# Shaping a nanobody against prefoldin subunit 1

The target was prefoldin subunit 1 from Plectus sambesii, possibly a single domain of it. The site lay on its helices, where leucine, methionine and alanine side chains mingled with polar and charged ones. All structures and binding effects described here were computed, not measured.

Target sequence: MSAAAAAEGVDMQLKKAFQDLQVQMIETKQRLRQGELISDAQKSQIRVAEITKQELLTLPETTPTYQAVGRMFVRRSVTESVSAQDKRMSVAQEKIASIQKHREYLEKSMKDAEGNLRDMVQSRQAR

Starting nanobody: QVQLQESGGGLVQPGGSLRLSCAASGTNVKDNIMGWYRQAPGKERELVASIFRGGVTLYAESVEGRFTISRDNVKNTLYLQMNSLKPEDTAMYYCRDLFGPSWGQGTQVTVSS

Predicted complex (target, then binder):
Amino acid sequence: MSAAAAAEGVDMQLKKAFQDLQVQMIETKQRLRQGELISDAQKSQIRVAEITKQELLTLPETTPTYQAVGRMFVRRSVTESVSAQDKRMSVAQEKIASIQKHREYLEKSMKDAEGNLRDMVQSRQAR
Amino acid sequence: QVQLQESGGGLVQPGGSLRLSCAASGTNVKDNIMGWYRQAPGKERELVASIFRGGVTLYAESVEGRFTISRDNVKNTLYLQMNSLKPEDTAMYYCRDLFGPSWGQGTQVTVSS
């Protein structure tokens, strides 16, 4: 293998590595965007649950309320229906927190990976 | 969900060799940019070797020519062959998907006379 051919092979390997890194960065940013969309949907569900809870709290305890369960309706007390709204809010809040924690990990991972790989490539190219 | 288990560390004399292994589950090593990091006492973690999805490998200058990263896609295992070990290679070694969210427990490598 000639010296020119060996040098060309190293350049091709570095080019493939940078291309792979760029693709991975784009894929990770897309996952972050999807997480933002899901988080926003959860925030909307919390707002709906808060409004529903406020409406339920204006009703006498004896008021029948009904919850759809599949093709059926199950009768719930006002107190039970309020508790269901609190649970919905709590579950949605936990999901938002989980998405944010995962986002923080991915952002840190991207920054670390890009910096570390750039440093490795630059040290090899110092000549 | 994703689990990476490092092994193969130990105590070795300067000039010696060790082979680290990283068994993966919940992800495939062939589908990710994988790497070995190390952290010496009082220092930040640093990436010392990486293997890209197409098989290209890159190394930190401090280990170039001495360390070799490889993978077995059938066993879903990442390896680090460490030769000509020096006292400054003493560290806790971790394998990781470079874009993954978590760190494993690591495996200790100690190079001492």
């Amino acid at each position: 293998m000639s010296a020119a051919a060996a040098a060309e092979g190293v350049d091709m390997q570095l080019k493939k590595a940078f291309q792979d890194l760029q693709v991975q960065m784009i894929e990770t940013k897309q996952r972050l965007r999807q997480g933002e969309l899901i988080s926003d949907a959860q925030k909307s569900q919390i707002r709906v649950a808060e409004i529903t809870k406020q409406e339920l709290l204006t009703l006498p305890e004896t008021t029948p309320t009904y919850q759809a369960v599949g093709r059926m309706f199950v009768r719930r007390s006002v107190t039970e229906s309020v508790s269901a709204q609190d649970k919905r809010m709590s579950v949605a809040q936990e999901k938002i927190a989980s998405i944010q924690k995962h986002r923080e990990y991915l952002e840190k991972s991207m920054k670390d990976a890009e910096g570390n790989l750039r440093d490795m490539v630059q040290s090899r190219q110092a000549r | 969900q994703v689990q990476l288990q490092e092994s193969g560390g130990g105590l070795v004399q300067p000039g010696g060799s060790l082979r680290l292994s990283c068994a993966a589950s919940g992800t495939n090593v062939k589908d990710n940019i994988m790497g070995w990091y190390r952290q010496a006492p009082g220092k930040e973690r640093e990436l010392v070797a990486s293997i890209f999805r197409g098989g290209v490998t890159l190394y930190a200058e401090s280990v170039e020519g001495r360390f070799t990263i490889s993978r077995d896609n059938v066993k879903n295992t990442l390896y680090l062959q460490m030769n000509s070990l020096k006292p400054e290679d003493t560290a806790m070694y971790y394998c990781r998907d470079l874009f993954g969210p978590s760190w494993g427990q690591g495996t200790q490598v100690t190079v001492s006379s």

Residues are numbered sequentially along each chain, not by an antibody scheme. Each mutant was made from, and compared with, the best design so far, called the incumbent.

## CDR3 and the nonpolar patch

Leu98Asp+Phe99Asp, in the binder's CDR3, made predicted binding far weaker. Leu98 had rested on target Ala113 and Leu117, and Phe99 on target Leu21, Gln24, Met25, Met110 and Ala113. The mutant could not be placed reliably, plausibly because burying carboxylates on a largely nonpolar surface strips away their water without supplying an opposite charge.

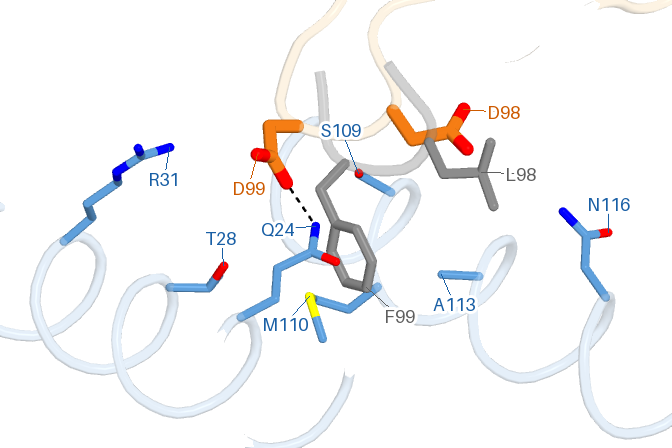
Leu98Asp+Phe99Asp, with old side chains gray, new ones orange, and target residues including Gln24, Met110 and Ala113 blue. Dashes in these pictures mark polar contacts in a single prediction; the description keeps to bonds found in a majority of the models.

With Phe99Tyr, the modelled interaction got weaker. The substitution added only a hydroxyl, yet no dependable pose emerged. The ring's neighbours, including target Leu21, Met25 and Met110, may have offered that polar group neither room nor a partner.

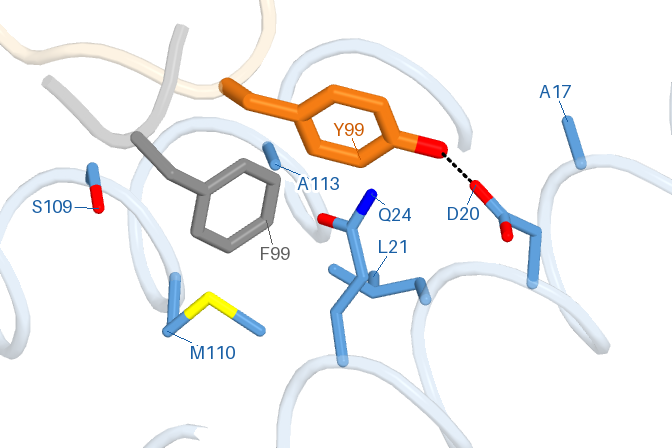
Phe99Tyr among target Leu21, Gln24, Met110 and Ala113.

## CDR1 and CDR2 along the helix

Ile33Tyr, in CDR1, was predicted to be severely damaging. Isoleucine had lain against target Asp20 and Gln24, whereas the mutant had no convincing placement. A long aromatic side chain may not have fitted where a compact, branched one did.

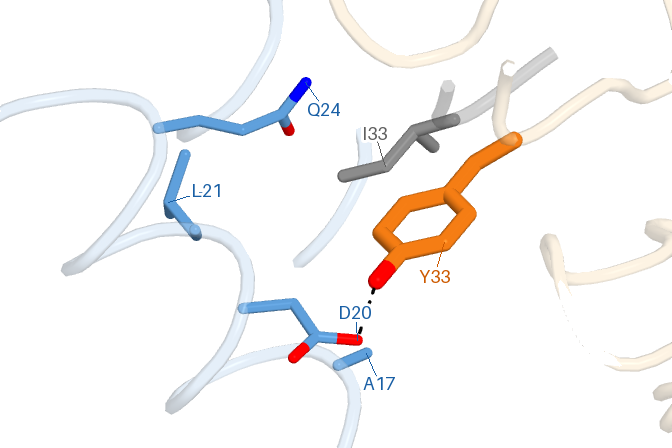
Ile33Tyr beside target Asp20, Leu21 and Gln24.

The CDR2 mutant Ser50Ile+Phe52Leu was predicted to bind more weakly. Ser50 had only grazed target Leu117 and Met120, while Phe52 had covered target Ala17, Asp20 and Leu117. The new arrangement was uncertain, and either the added bulk or the missing ring could have been responsible.

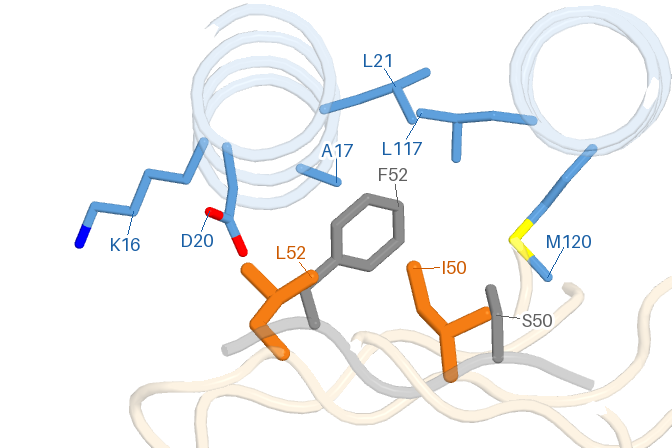
Ser50Ile+Phe52Leu near target Ala17, Asp20, Leu117 and Met120.

## The charged edge

Asn32Arg, in CDR1, strengthened predicted binding, and this mutant replaced the starting design as the incumbent. Asparagine had made only glancing contact with target Gln24. Arginine sat close to target Arg31, a like charge that would ordinarily repel it, so the contacts did not explain the gain.

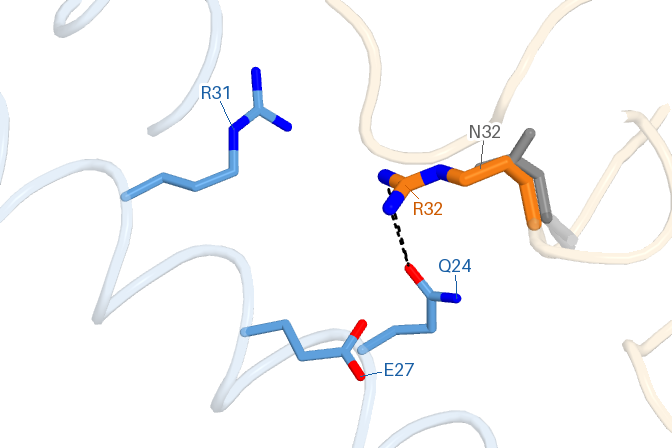
Asn32Arg near target Gln24, Glu27 and Arg31.

Arg53Pro+Pro101Asp was predicted to be advantageous, and both substitutions joined Arg32 in the incumbent. In CDR2, Arg53 had formed salt bridges with target Asp20 and Glu27, plus a backbone hydrogen bond to Asp20; proline simply leaned on Asp20. In CDR3, Pro101 had rested on target Tyr105, whereas aspartate formed a salt bridge with target Arg31, touched target His102 and made a backbone hydrogen bond to Tyr105.

Nearby, binder Arg32 now lay against target Gln24 and paired with target Glu27, and binder Ile33 reached target Leu21. Binder Phe52 lost contact with target Asp20, and binder Gly100 lost its backbone hydrogen bond to target Ser109. The rearranged charge pairs may have outweighed these losses, though neither substitution could be credited alone.

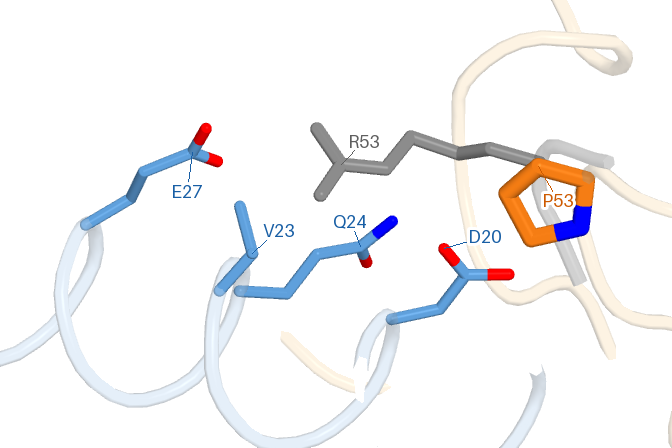
Arg53Pro beside target Asp20, Val23, Gln24 and Glu27.

## CDR2 and the neighbouring loops

Phe52Trp left the nanobody less likely to bind, by the model. Tryptophan kept phenylalanine's contacts with target Ala17 and Leu117 and added target Leu21. However, binder Val56 left target Ala17, and binder Asp101 lost its backbone hydrogen bond to target Tyr105. The larger ring may have gained local contact by displacing other parts of the binder.

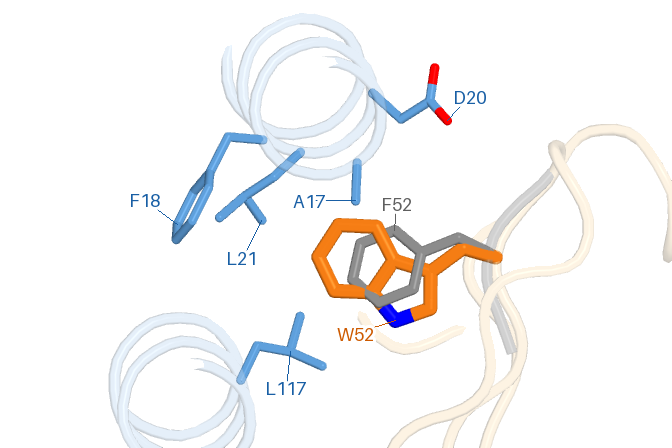
Phe52Trp among target Ala17, Leu21 and Leu117.

After Asp97Phe, in CDR3, the modelled interaction was much weaker. Aspartate had scarcely reached target Gln24, and phenylalanine found no lasting partner. Despite some new contacts elsewhere, binder Arg32 stopped resting on target Gln24, and framework Leu47 left target Asn116 and Leu117. Asp97 may therefore have mattered indirectly, by supporting the loop's shape.

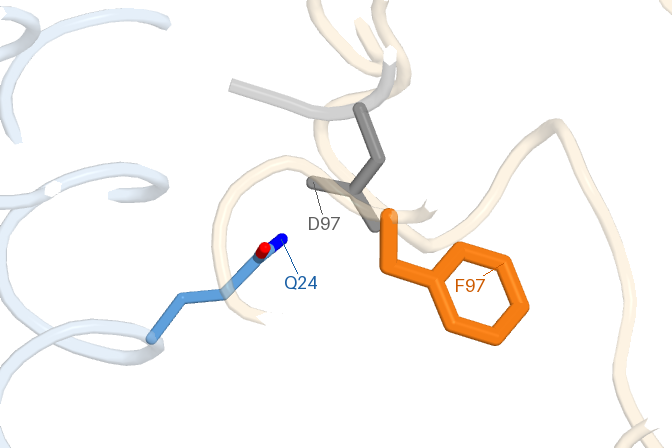
Asp97Phe near target Gln24.

Pro53Leu weakened predicted binding. Both side chains lay against target Asp20, but binder Leu47 and Leu98 lost target Leu117, and binder Leu58 lost target Val121, while binder Phe99 gained target Ser109. Proline restricts the backbone, which perhaps held CDR2 in a shape that suited the wider interface.

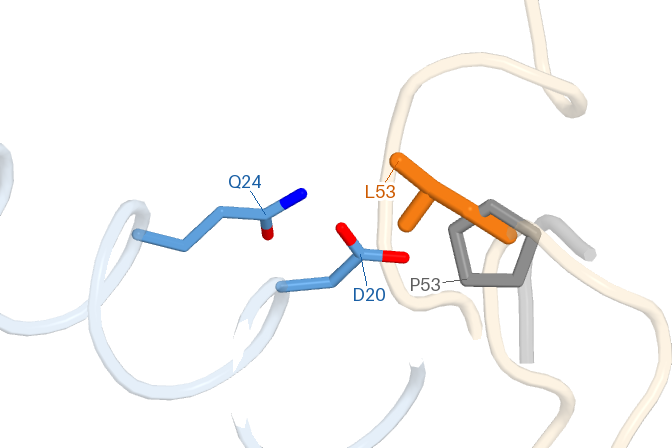
Pro53Leu beside target Asp20 and Gln24.

Arg32Ser+Pro53Arg was far less likely to bind, by the model. Arg32 had engaged target Gln24 and Glu27, and Pro53 target Asp20; their replacements yielded no trustworthy pose. Earlier incumbents had accommodated Arg53, so suspicion fell on the lost Arg32 salt bridge, although serine was never tried alone.

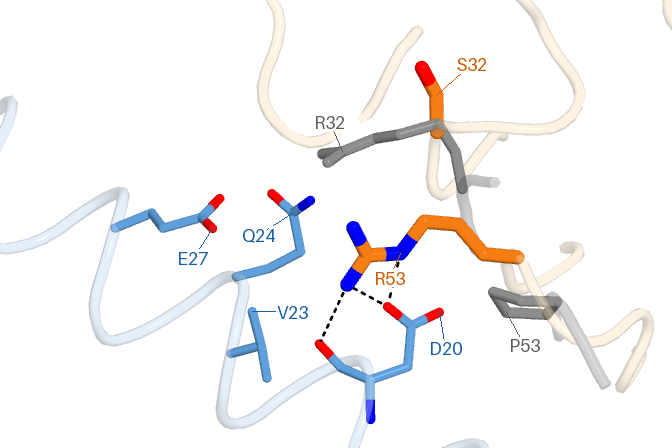
Arg32Ser+Pro53Arg near target Asp20, Gln24 and Glu27.

Tyr59Trp, in CDR2, was predicted to be tolerated, with essentially no change, and was not carried forward. Tyrosine had brushed target Met120, whereas tryptophan settled against target Arg124. Binder Asp101 lost its backbone hydrogen bond to target Tyr105, possibly offsetting the new contact.

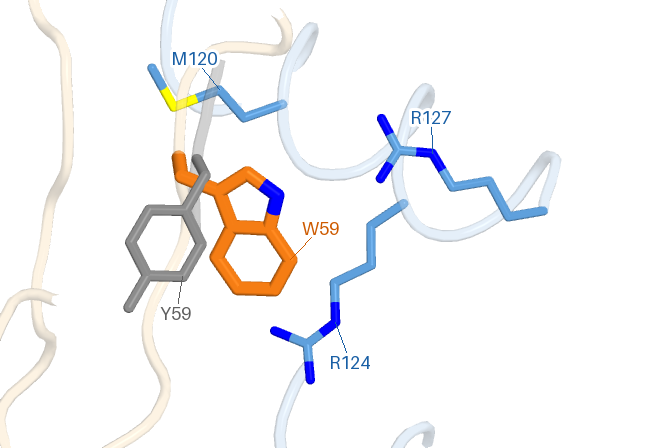
Tyr59Trp near target Met120, Arg124 and Arg127.

For Ile33Phe+Phe52Gln, predicted binding was much weaker. Ile33 had fitted against target Leu21 and Gln24, with a backbone hydrogen bond to the latter, and Phe52 against target Ala17 and Leu117. No reliable complex emerged. Crowding at binder position 33, as suspected with tyrosine, or a polar amide facing nonpolar partners could each have contributed.

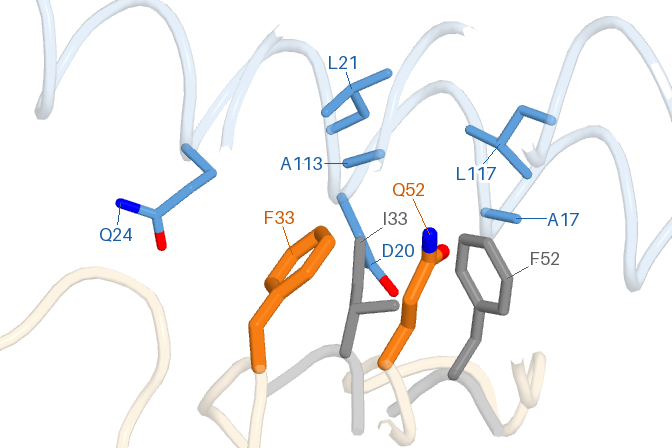
Ile33Phe+Phe52Gln among target Ala17, Leu21, Gln24 and Leu117.

The CDR3 pair Asp97Ile+Asp101Asn was predicted to be very damaging. Ile97, like phenylalanine before it, traded a faint touch on target Gln24 for no steady contact. Neutral Asn101 could not keep the salt bridge to target Arg31 and only skimmed that residue and target His102 and Tyr105. Binder Phe99 gained contacts, but CDR1 lost interactions with target Gln24 and Glu27. Both substitutions may have played a part.

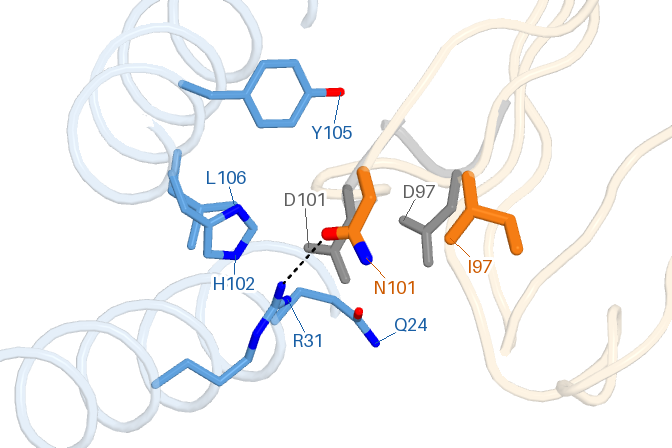
Asp97Ile+Asp101Asn near target Gln24, Arg31, His102 and Tyr105.

## The surface around target Ala17 and Leu117

Phe52Ala made the modelled interaction far weaker. Only a methyl group remained of the side chain that had spanned target Ala17 and Leu117, and the binder could no longer be positioned with confidence. This single substitution suggested that the ring was an important anchor.

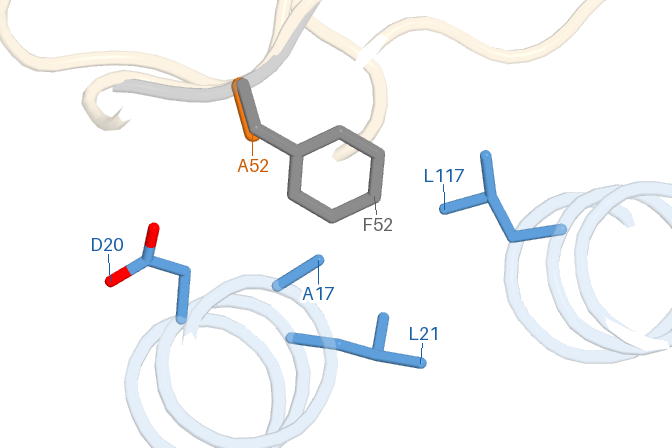
Phe52Ala laid onto the incumbent's pose, with target Ala17, Asp20, Leu21 and Leu117.

The Phe52Tyr mutant was predicted to bind more tightly and became the incumbent. Tyrosine still spanned target Ala17 and Leu117, but the pose shifted. Binder Tyr37, in the framework, gained a hydrogen bond to target Tyr105, binder Val56 reached target Leu14, and binder Leu58 met target Asn116. Meanwhile, binder Leu47 left target Asn116, Leu117 and Met120. The new hydroxyl had no evident target partner, so the benefit may have come from this repositioning.

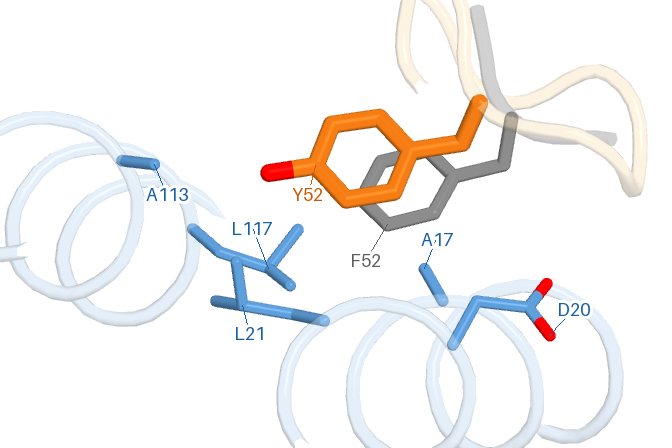
Phe52Tyr among target Ala17, Asp20, Leu21 and Leu117.

With Tyr52Trp+Leu98Lys, predicted binding became far weaker. The nanobody adopted a different pose, in which Trp52 kept target Ala17, exchanged target Leu117 for Ala113, and hydrogen-bonded to target Asn116. Leu98 had made backbone hydrogen bonds to target Tyr105 and Ser109; lysine instead touched target Asp112 and formed a salt bridge with target Asp119. These new interactions apparently did not make up for the old arrangement, though the blame could not be divided between the substitutions.

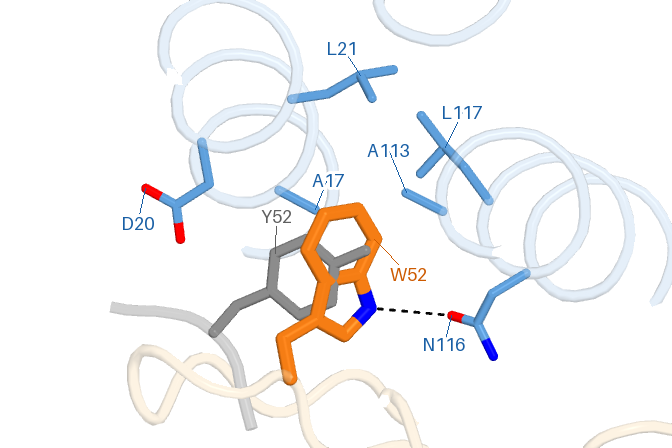
Tyr52Trp near target Ala17, Ala113, Asn116 and Leu117.

## The whole interface

The best design carried Asn32Arg+Phe52Tyr+Arg53Pro+Pro101Asp. It was predicted to bind far more tightly than the starting nanobody, and its interface was modelled with moderate confidence.

Final nanobody: QVQLQESGGGLVQPGGSLRLSCAASGTNVKDRIMGWYRQAPGKERELVASIYPGGVTLYAESVEGRFTISRDNVKNTLYLQMNSLKPEDTAMYYCRDLFGDSWGQGTQVTVSS

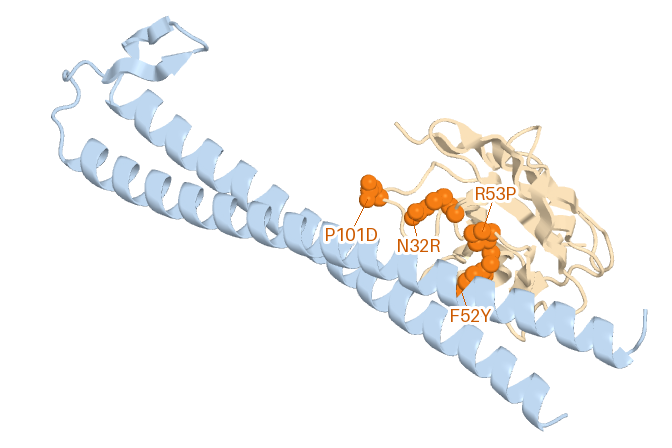
The final complex, with the target pale blue, the binder pale orange, and side chains that differ from the start as orange spheres.

The predictions favored a largely nonpolar centre: binder Phe99 against target Leu21, Met25 and Met110, compact Ile33 against target Leu21 and Gln24, and a single aromatic ring at binder position 52, preferably tyrosine, across target Ala17 and Leu117. Binder Val56 and Leu58 extended that surface, while binder Tyr37, Arg96, Leu98 and Trp103 gathered around target Tyr105. At the edge, the preferred combination paired binder Arg32 with target Glu27 and binder Asp101 with target Arg31, alongside proline at binder position 53 and aspartate at 97.

The predictions disfavored aromatic bulk at binder position 33, alanine or tryptophan at 52, leucine at 53, hydrophobic replacements at 97 and a hydroxyl on the ring at 99. Charges at 98 and 99 also looked best avoided, although they were tried only in double mutants.